# A nanobody against a BolA family transcriptional regulator

A tyrosine sat on a helix in the middle of the binding site, offering an aromatic ring for nonpolar contact and a hydroxyl for hydrogen bonding. Around it lay aliphatic side chains, charged and polar groups, and a short stretch of strand. This surface belonged to our target, a BolA family transcriptional regulator from unclassified Pelagibacteraceae.

The target sequence: MINCMNLEKIKNLLINISQFEIIKIIDNSSSHASHKGVQGLLNNLTHVEIHVKNPNNLNRLDIHRQIYNNLNSEIELGLHSIEIKILKN

The starting binder, a nanobody of 121 residues: QVQLQESGGGLVQPGGSLRLSCAASGRTDNIIIMSWFRQAPGKEREFVAVALGYSSTTFYADSVQGRFTVSRDDAKNTVYLQMNSLKPEDTAVYYCAIDRLVSDSSSYRYWGQGTQVTVSS

Predicted complex (target, then binder):
Amino acid sequence: MINCMNLEKIKNLLINISQFEIIKIIDNSSSHASHKGVQGLLNNLTHVEIHVKNPNNLNRLDIHRQIYNNLNSEIELGLHSIEIKILKN
Amino acid sequence: QVQLQESGGGLVQPGGSLRLSCAASGRTDNIIIMSWFRQAPGKEREFVAVALGYSSTTFYADSVQGRFTVSRDDAKNTVYLQMNSLKPEDTAVYYCAIDRLVSDSSSYRYWGQGTQVTVSS
Repeated sequence: MINCMNLEKIKNLLINISQFEIIKIIDNSSSHASHKGVQGLLNNLTHVEIHVKNPNNLNRLDIHRQIYNNLNSEIELGLHSIEIKILKN
Repeated sequence: QVQLQESGGGLVQPGGSLRLSCAASGRTDNIIIMSWFRQAPGKEREFVAVALGYSSTTFYADSVQGRFTVSRDDAKNTVYLQMNSLKPEDTAVYYCAIDRLVSDSSSYRYWGQGTQVTVSS
């Protein structure tokens, strides 16, 4: 499925992060397209939600910076909403 | 190269308010994070607030939560810090910072020159 391929691409882009743990990646692109009243389903990844655990107590800003840095190529291709949820350890 | 210009600092009484602004100029494409830091005399520079790009997310240091509000205007490449209920402990030089994507998996952080905020009766 296209969403499975997009999510696997995001997972592979984040694979080199070692200071915190990626728990879950959610493609919210279709949900947000519907809520905005714009064209129907989008095939491109535009909205992603990422759940992380922070066992090493890295500061919150650095977690966001690392994720944004690794997703640069997707941002240039149309990813424009990145929600990061830091779960309790 | 990015240049940052802070403004809005000054002397204010306890309980007062100030609004800081920071405008970015030069290479302003791909600004992903806009943030505020501060440094009081004899202390290390500390995080205050951040407005994330590609998200409506903002977050704050515990010491300013509920009193300060950060916002950004991407059309003007400007970040703001509304500071309410100011306390003498908020006295510091306030710096804005931006992170700009420059290549795959990297960004540069640029710093302003700072603006003084003094809270004193």

All structures and outcomes here were computed rather than measured, so the predictions may be mistaken. Residues are numbered sequentially along each chain, not by an antibody scheme.

That tyrosine was the target's Y68. At the outset, the binder's CDR1 lay against it and the nearby L61 and R65. CDR2 reached from the target's R60 and H64 to the strand at I82, while CDR3 met R65, N69, N72 and I75. Each step made one or two replacements in the binder and was compared with the parent sequence, meaning the best design up to that point.

## L101H + S106R

We began in CDR3 with L101H + S106R, which was predicted to destabilize the complex. The binder's L101 had rested against the target's N72 and I75, whereas S106 only grazed N69. The variant could not be placed reliably, so its contacts were unknown. A polar histidine may have been a poor partner for I75, or the bulky arginine may have been hard to accommodate. We stayed with the starting sequence.

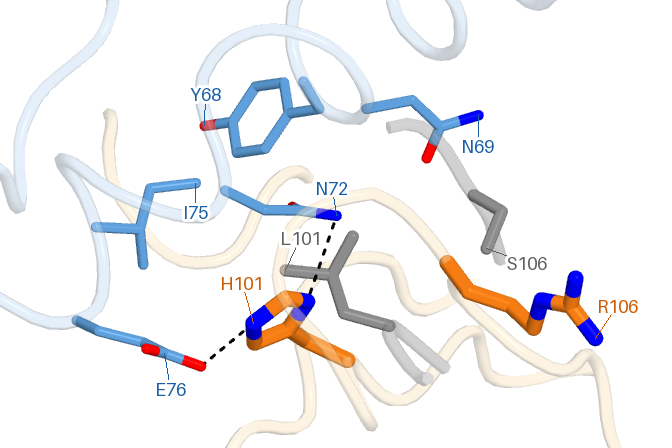
L101H + S106R near the target's N69, N72 and I75, with old side chains in gray, new ones in orange and target residues in blue. Each close-up shows one of several predicted models, with close polar atoms joined by dashes; only those that persist from model to model count as bonds in the text.

## N30R + D99E

With N30R + D99E, predicted affinity increased greatly. In CDR1, N30 had made no lasting contact, but arginine reached the target's I75 and formed a salt bridge with E76. In CDR3, the longer glutamate kept the salt bridge that D99 had made with the target's R65, though it lay less closely against that side chain.

Elsewhere, the binder's L52 gained contact with Y68, and L101 with N69. Its F47 left L61, its R109 eased away from R65, and its G53 lost a backbone hydrogen bond to Y68. The added charge pair was a plausible source of the gain, but this step could not separate the replacements. Both entered the parent sequence.

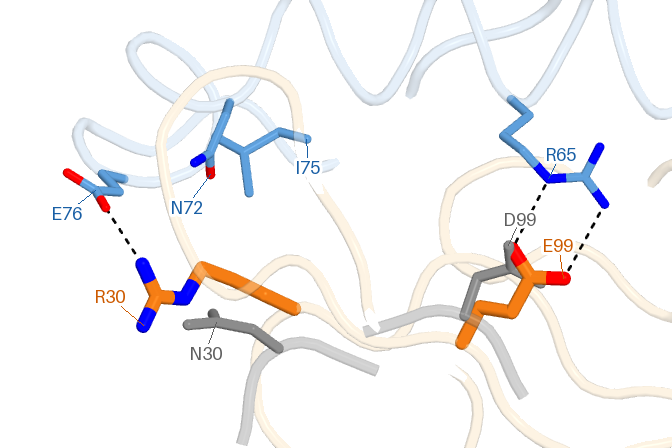
N30R + D99E with the target's R65, I75 and E76.

## I33M

Next came I33M in CDR1, and it was predicted to stabilize the complex. Methionine touched the same target residues as isoleucine, L61 and R65. Around it, the binder's E99 settled against R65 and L101 met Y68, while L52 lost its contact with Y68. An unbranched, flexible side chain perhaps let its neighbors fit better. M33 was carried forward.

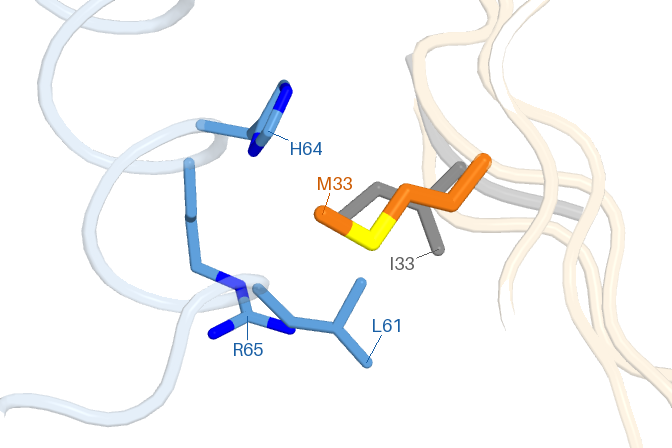
I33M beside the target's L61, H64 and R65.

## I32L + Y54A

Predicted affinity decreased sharply with I32L + Y54A. In the parent sequence, I32 of CDR1 leaned on the target's Y68. Y54 of CDR2 nestled among Y68, I75, H80 and I82, and its backbone hydrogen-bonded to that of I82. No dependable binding arrangement emerged for the variant. Shrinking the tyrosine to a methyl group probably removed much of that packing, although the altered branching at position 32 may also have mattered. Neither replacement was kept.

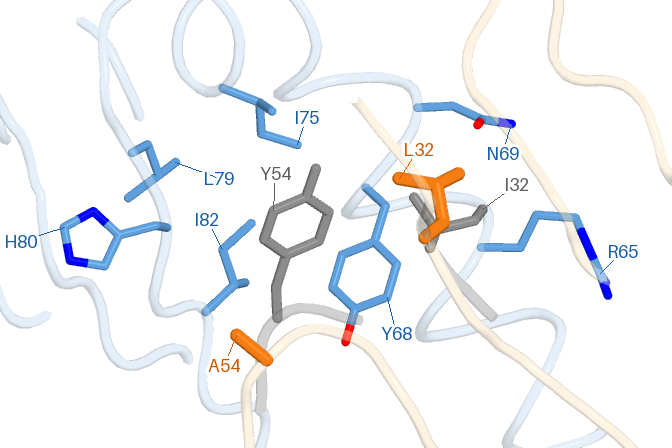
I32L + Y54A, laid onto the earlier design's pose, near the target's Y68, I75, H80 and I82.

## Y54I

Y54I, made alone, was predicted to destabilize the complex severely. Yet isoleucine retained the tyrosine's target partners and the backbone hydrogen bond to I82, and it also touched S81. The only contact lost was elsewhere, between the binder's L101 and the target's Y68.

The contacts therefore did little to explain so large a change. A broad, flat ring may fill this spot in a way that a short, branched chain cannot, even when both touch the same residues. Y54 stayed.

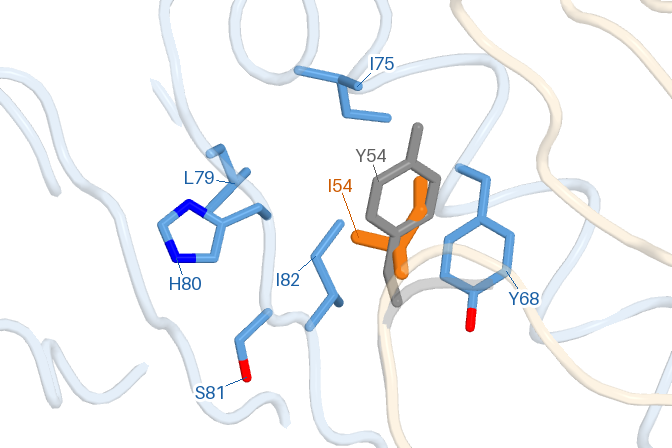
Y54I among the target's Y68, I75, H80, S81 and I82.

## S56H

Further along CDR2, S56H left predicted affinity essentially unchanged. Serine had only brushed the target's E83, and histidine did the same. This position seemed to lie at the rim, where a larger side chain could fit without contributing. The parent sequence was retained.

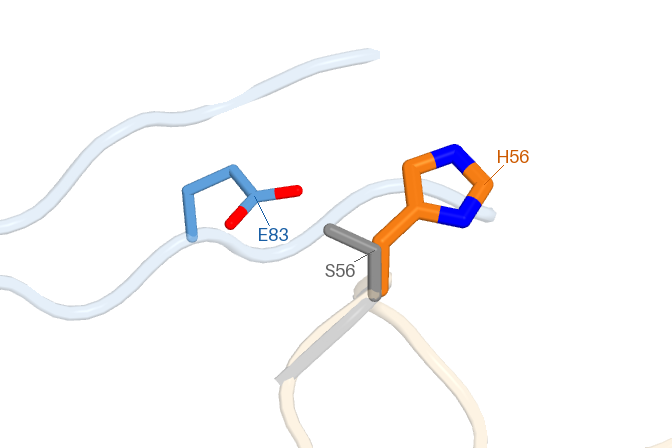
S56H near the target's E83.

## F59R

The replacement F59R, also in CDR2, brought a large decrease in predicted affinity. Phenylalanine had lain against the target's R60, L61 and H64, and with arginine the binder's placement became uncertain. An aromatic face suits a leucine, a histidine ring and the hydrocarbon stem of an arginine. The replacement presumably gave up that fit while bringing positive charge close to R60. We kept F59.

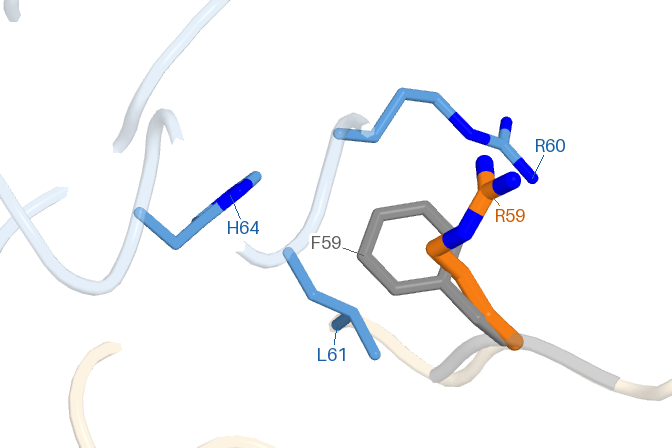
F59R, laid onto the earlier design's pose, beside the target's R60, L61 and H64.

## R30N

R30N restored the original CDR1 residue at this position and was predicted to destabilize the complex. Arginine had covered the target's I75 and paired with E76; the short, neutral asparagine merely skimmed N72, I75 and E76. Because E99 stayed in place, this step isolated a contribution from R30, most likely through its reach and charge. It did not tell us what D99E had contributed. R30 remained.

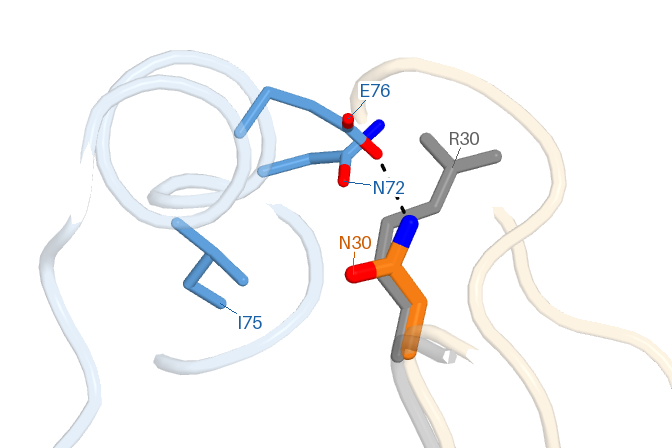
R30N facing the target's N72, I75 and E76.

## S105N

For S105N in CDR3, the predicted stability of the complex hardly moved. Serine had been at the fringe of the target's N69 and N72, and asparagine made firmer contact with N69. Touching an exposed polar group may bring little net benefit, since water already serves it well. The replacement was not adopted.

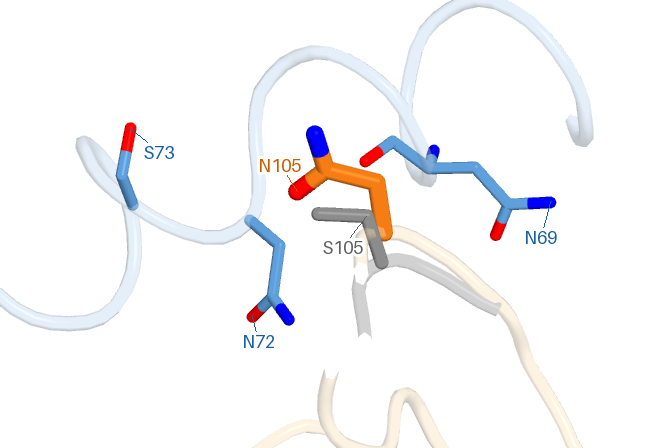
S105N near the target's N69 and N72.

## I32N + S55P

Together, I32N + S55P were predicted to destabilize the complex strongly. The binder's I32 had supplied a nonpolar surface for the target's Y68, while S55 in CDR2 lightly touched Y68, I82 and E83. The variant had no trustworthy pose to inspect. Asparagine would make that nonpolar surface polar, and proline would constrain the backbone right beside Y54 and its hydrogen bond. Either could have been responsible, and both were discarded.

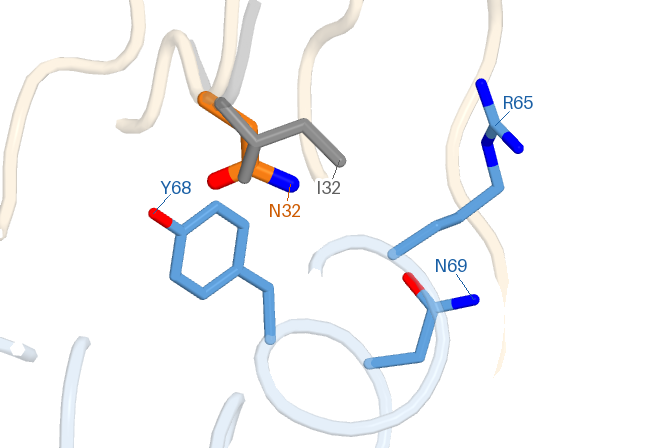
I32N, laid onto the earlier design's pose, with the target's R65, Y68 and N69.

## T57Q

T57Q in CDR2 made no appreciable difference to predicted affinity. Threonine had glanced off the target's E83. The longer glutamine also came within reach of H64 and I84, but all these contacts were faint, as one might expect at the edge of an interface. The parent sequence stood.

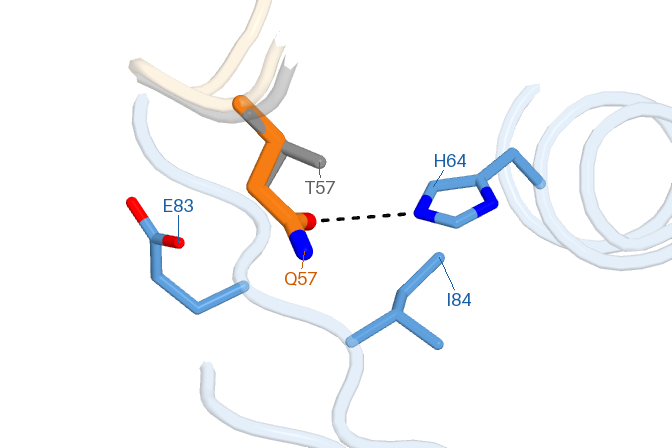
T57Q near the target's H64, E83 and I84.

## M33F + S106G

Predicted affinity increased with M33F + S106G. In CDR1, phenylalanine kept methionine's contacts with the target's L61 and R65 and extended them to H64 and Y68. In CDR3, glycine stayed at the margin of N69, just as serine had. The wider coverage suggested that the ring filled space along the helix, though glycine might also have helped by freeing the loop. The pair became part of the parent sequence.

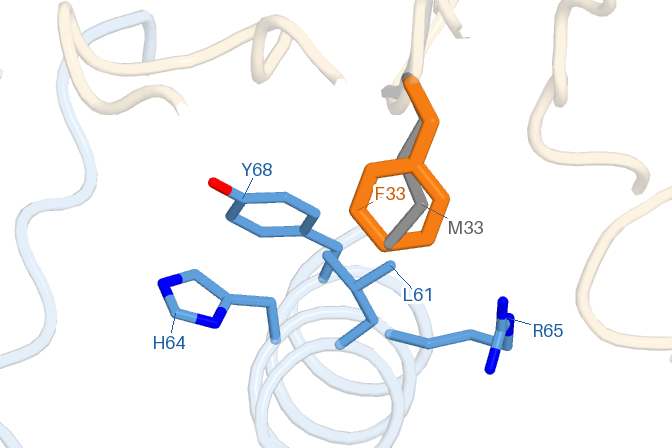
M33F against the target's L61, H64, R65 and Y68.

## F33M + S107Y

The combination F33M + S107Y was predicted to destabilize the complex. Back at position 33, methionine held the target's L61 and R65 but gave up H64 and Y68. In CDR3, S107 had been only marginally in touch with R65 and N69, whereas tyrosine pressed against R65. The binder's E99 meanwhile lost its close packing with that arginine.

The result was consistent with a preference for phenylalanine at 33, but the new tyrosine might also have crowded E99. We kept neither change.

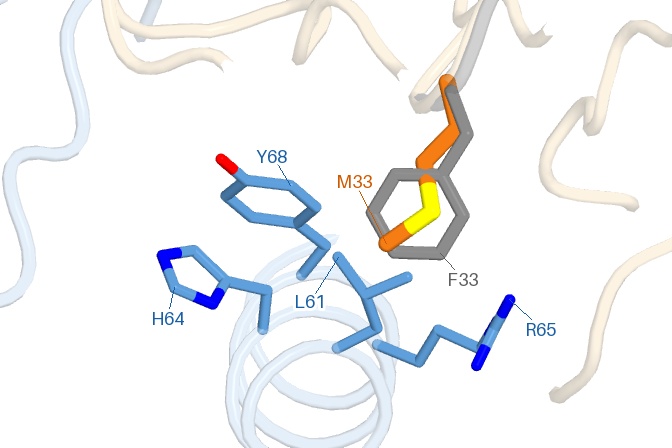
F33M with the target's L61, H64, R65 and Y68.

## S55M

On its own, S55M in CDR2 decreased predicted affinity by a wide margin. Serine had made only slight contact with the target's Y68 and I82, yet the methionine variant could not be positioned with any certainty. Those light contacts did not account for the loss. A small residue may be needed here for the loop's shape or for clearance beside Y54, which would also fit the earlier variant containing proline. S55 was retained.

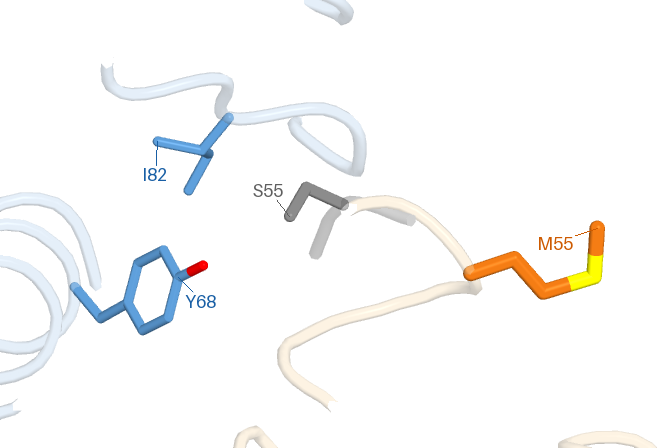
S55M, laid onto the earlier design's pose, near the target's Y68 and I82.

## F33T + L52M

When we came to F33T + L52M, predicted affinity decreased. Where phenylalanine had spanned the target's L61, H64, R65 and Y68, threonine scarcely reached R65. In CDR2, methionine preserved leucine's contact with H64 and added Y68. The binder's G53 regained its backbone hydrogen bond to Y68, while L101 lost touch with that ring. The lost coverage at 33 was the likelier cause, though it was not isolated. The parent sequence was unchanged.

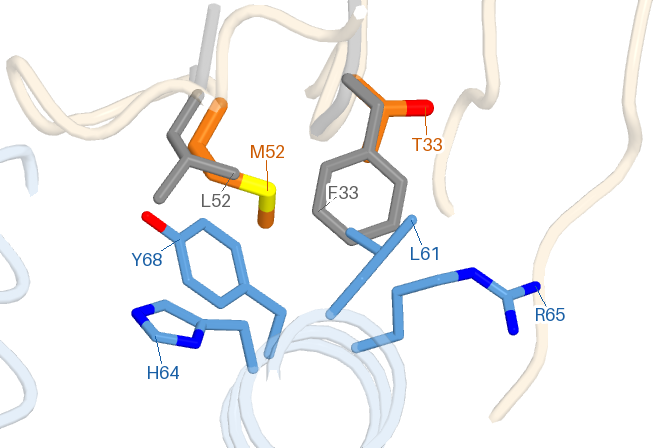
F33T + L52M beside the target's L61, H64, R65 and Y68.

## S107T

A single added methyl group, S107T in CDR3, was predicted to destabilize the complex. Serine's faint contacts with the target's R65 and N69 disappeared, and threonine found no steady partner. The hydrogen bond from the binder's G53 to Y68 returned. These small shifts offered no clear explanation; perhaps the branched side chain altered the loop's conformation. Serine stayed.

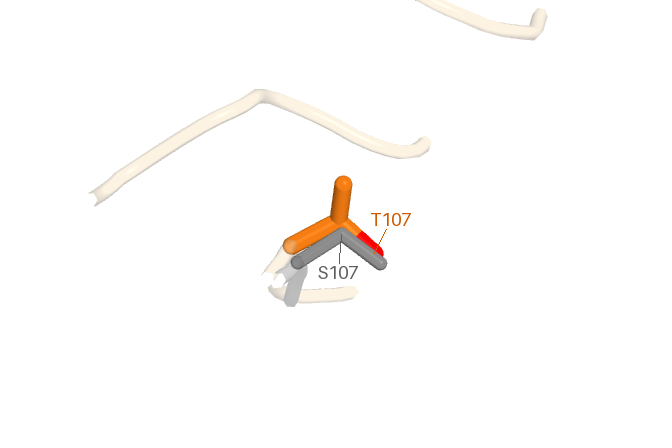
S107T, with the old binder laid onto the new pose and no target residue close enough to be drawn.

## E99T

E99T in CDR3 led to a steep decrease in predicted affinity. Glutamate had both lain along the target's R65 and formed a salt bridge with it. Threonine, short and uncharged, made no stable contact. Backbone hydrogen bonds appeared from the binder's G53 to Y68 and from V102 to N72, but evidently did not compensate. With the binder's R109 also near R65, the acid may have been offsetting repulsion between the arginines. E99 was kept.

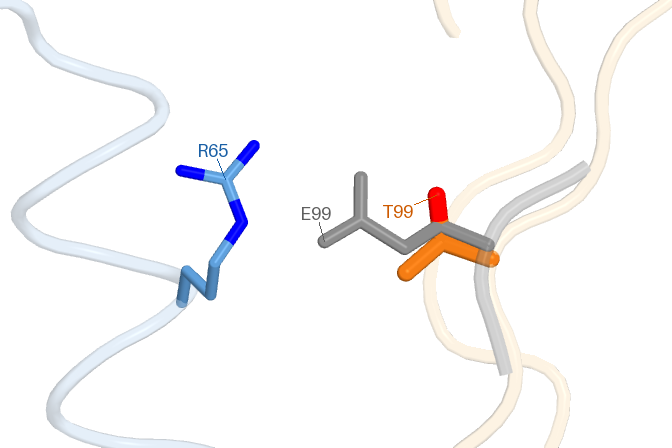
E99T opposite the target's R65.

## F33Y + L52Q

F33Y + L52Q was predicted to destabilize the complex markedly. The binder's F33 had covered the target's helix from L61 to Y68, with L52 adjoining it at H64. The variant yielded no credible pose. Both replacements put polar groups into a closely packed region, where they may have shed water without finding hydrogen-bond partners. Their effects could not be separated, and both were set aside.

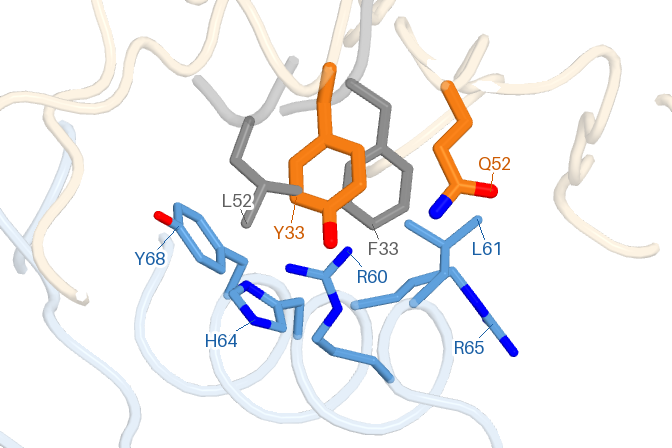
F33Y + L52Q near the target's L61, H64, R65 and Y68.

## What this target wants from a binder

The best design overall came from the M33F + S106G step and differed from the start by N30R + I33F + D99E + S106G. Its predicted affinity was much higher than that of the starting nanobody, and its modelled interface carried moderate confidence.

The final sequence: QVQLQESGGGLVQPGGSLRLSCAASGRTDRIIFMSWFRQAPGKEREFVAVALGYSSTTFYADSVQGRFTVSRDDAKNTVYLQMNSLKPEDTAVYYCAIERLVSDSGSYRYWGQGTQVTVSS

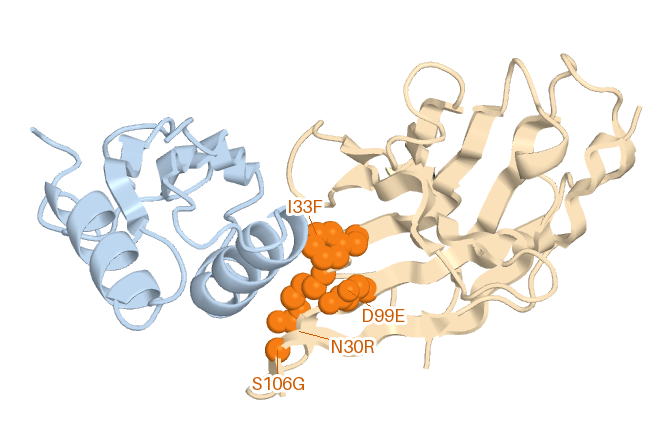
The whole final complex, with the target in pale blue, the binder in pale orange and the side chains that differ from the start as orange spheres.

The predictions favored aromatic side chains over the target's nonpolar patches. The binder's F59 covered R60, L61 and H64, and Y54 sat among Y68, I75, H80 and I82 while bonding to the strand's backbone. F33 spanned the helix between them, although its benefit was only seen alongside another replacement. The binder's I32, V50, L52 and L101 supplied the surrounding aliphatic contacts, but none was tested alone.

The predictions also favored complementary charges: an acid at binder position 99 for the target's R65, and a long basic side chain at 30 for E76. Serine was preferred at binder positions 55 and 107, while the replacements tried at 56, 57 and 105 made little difference.

The changes to avoid, by these predictions, were removing either salt bridge, giving up the ring at 54, placing positive charge at 59 and adding bulk at 55. Polar replacements at 32, 33, 52 and 101 also warranted caution, though each was tried only as part of a pair.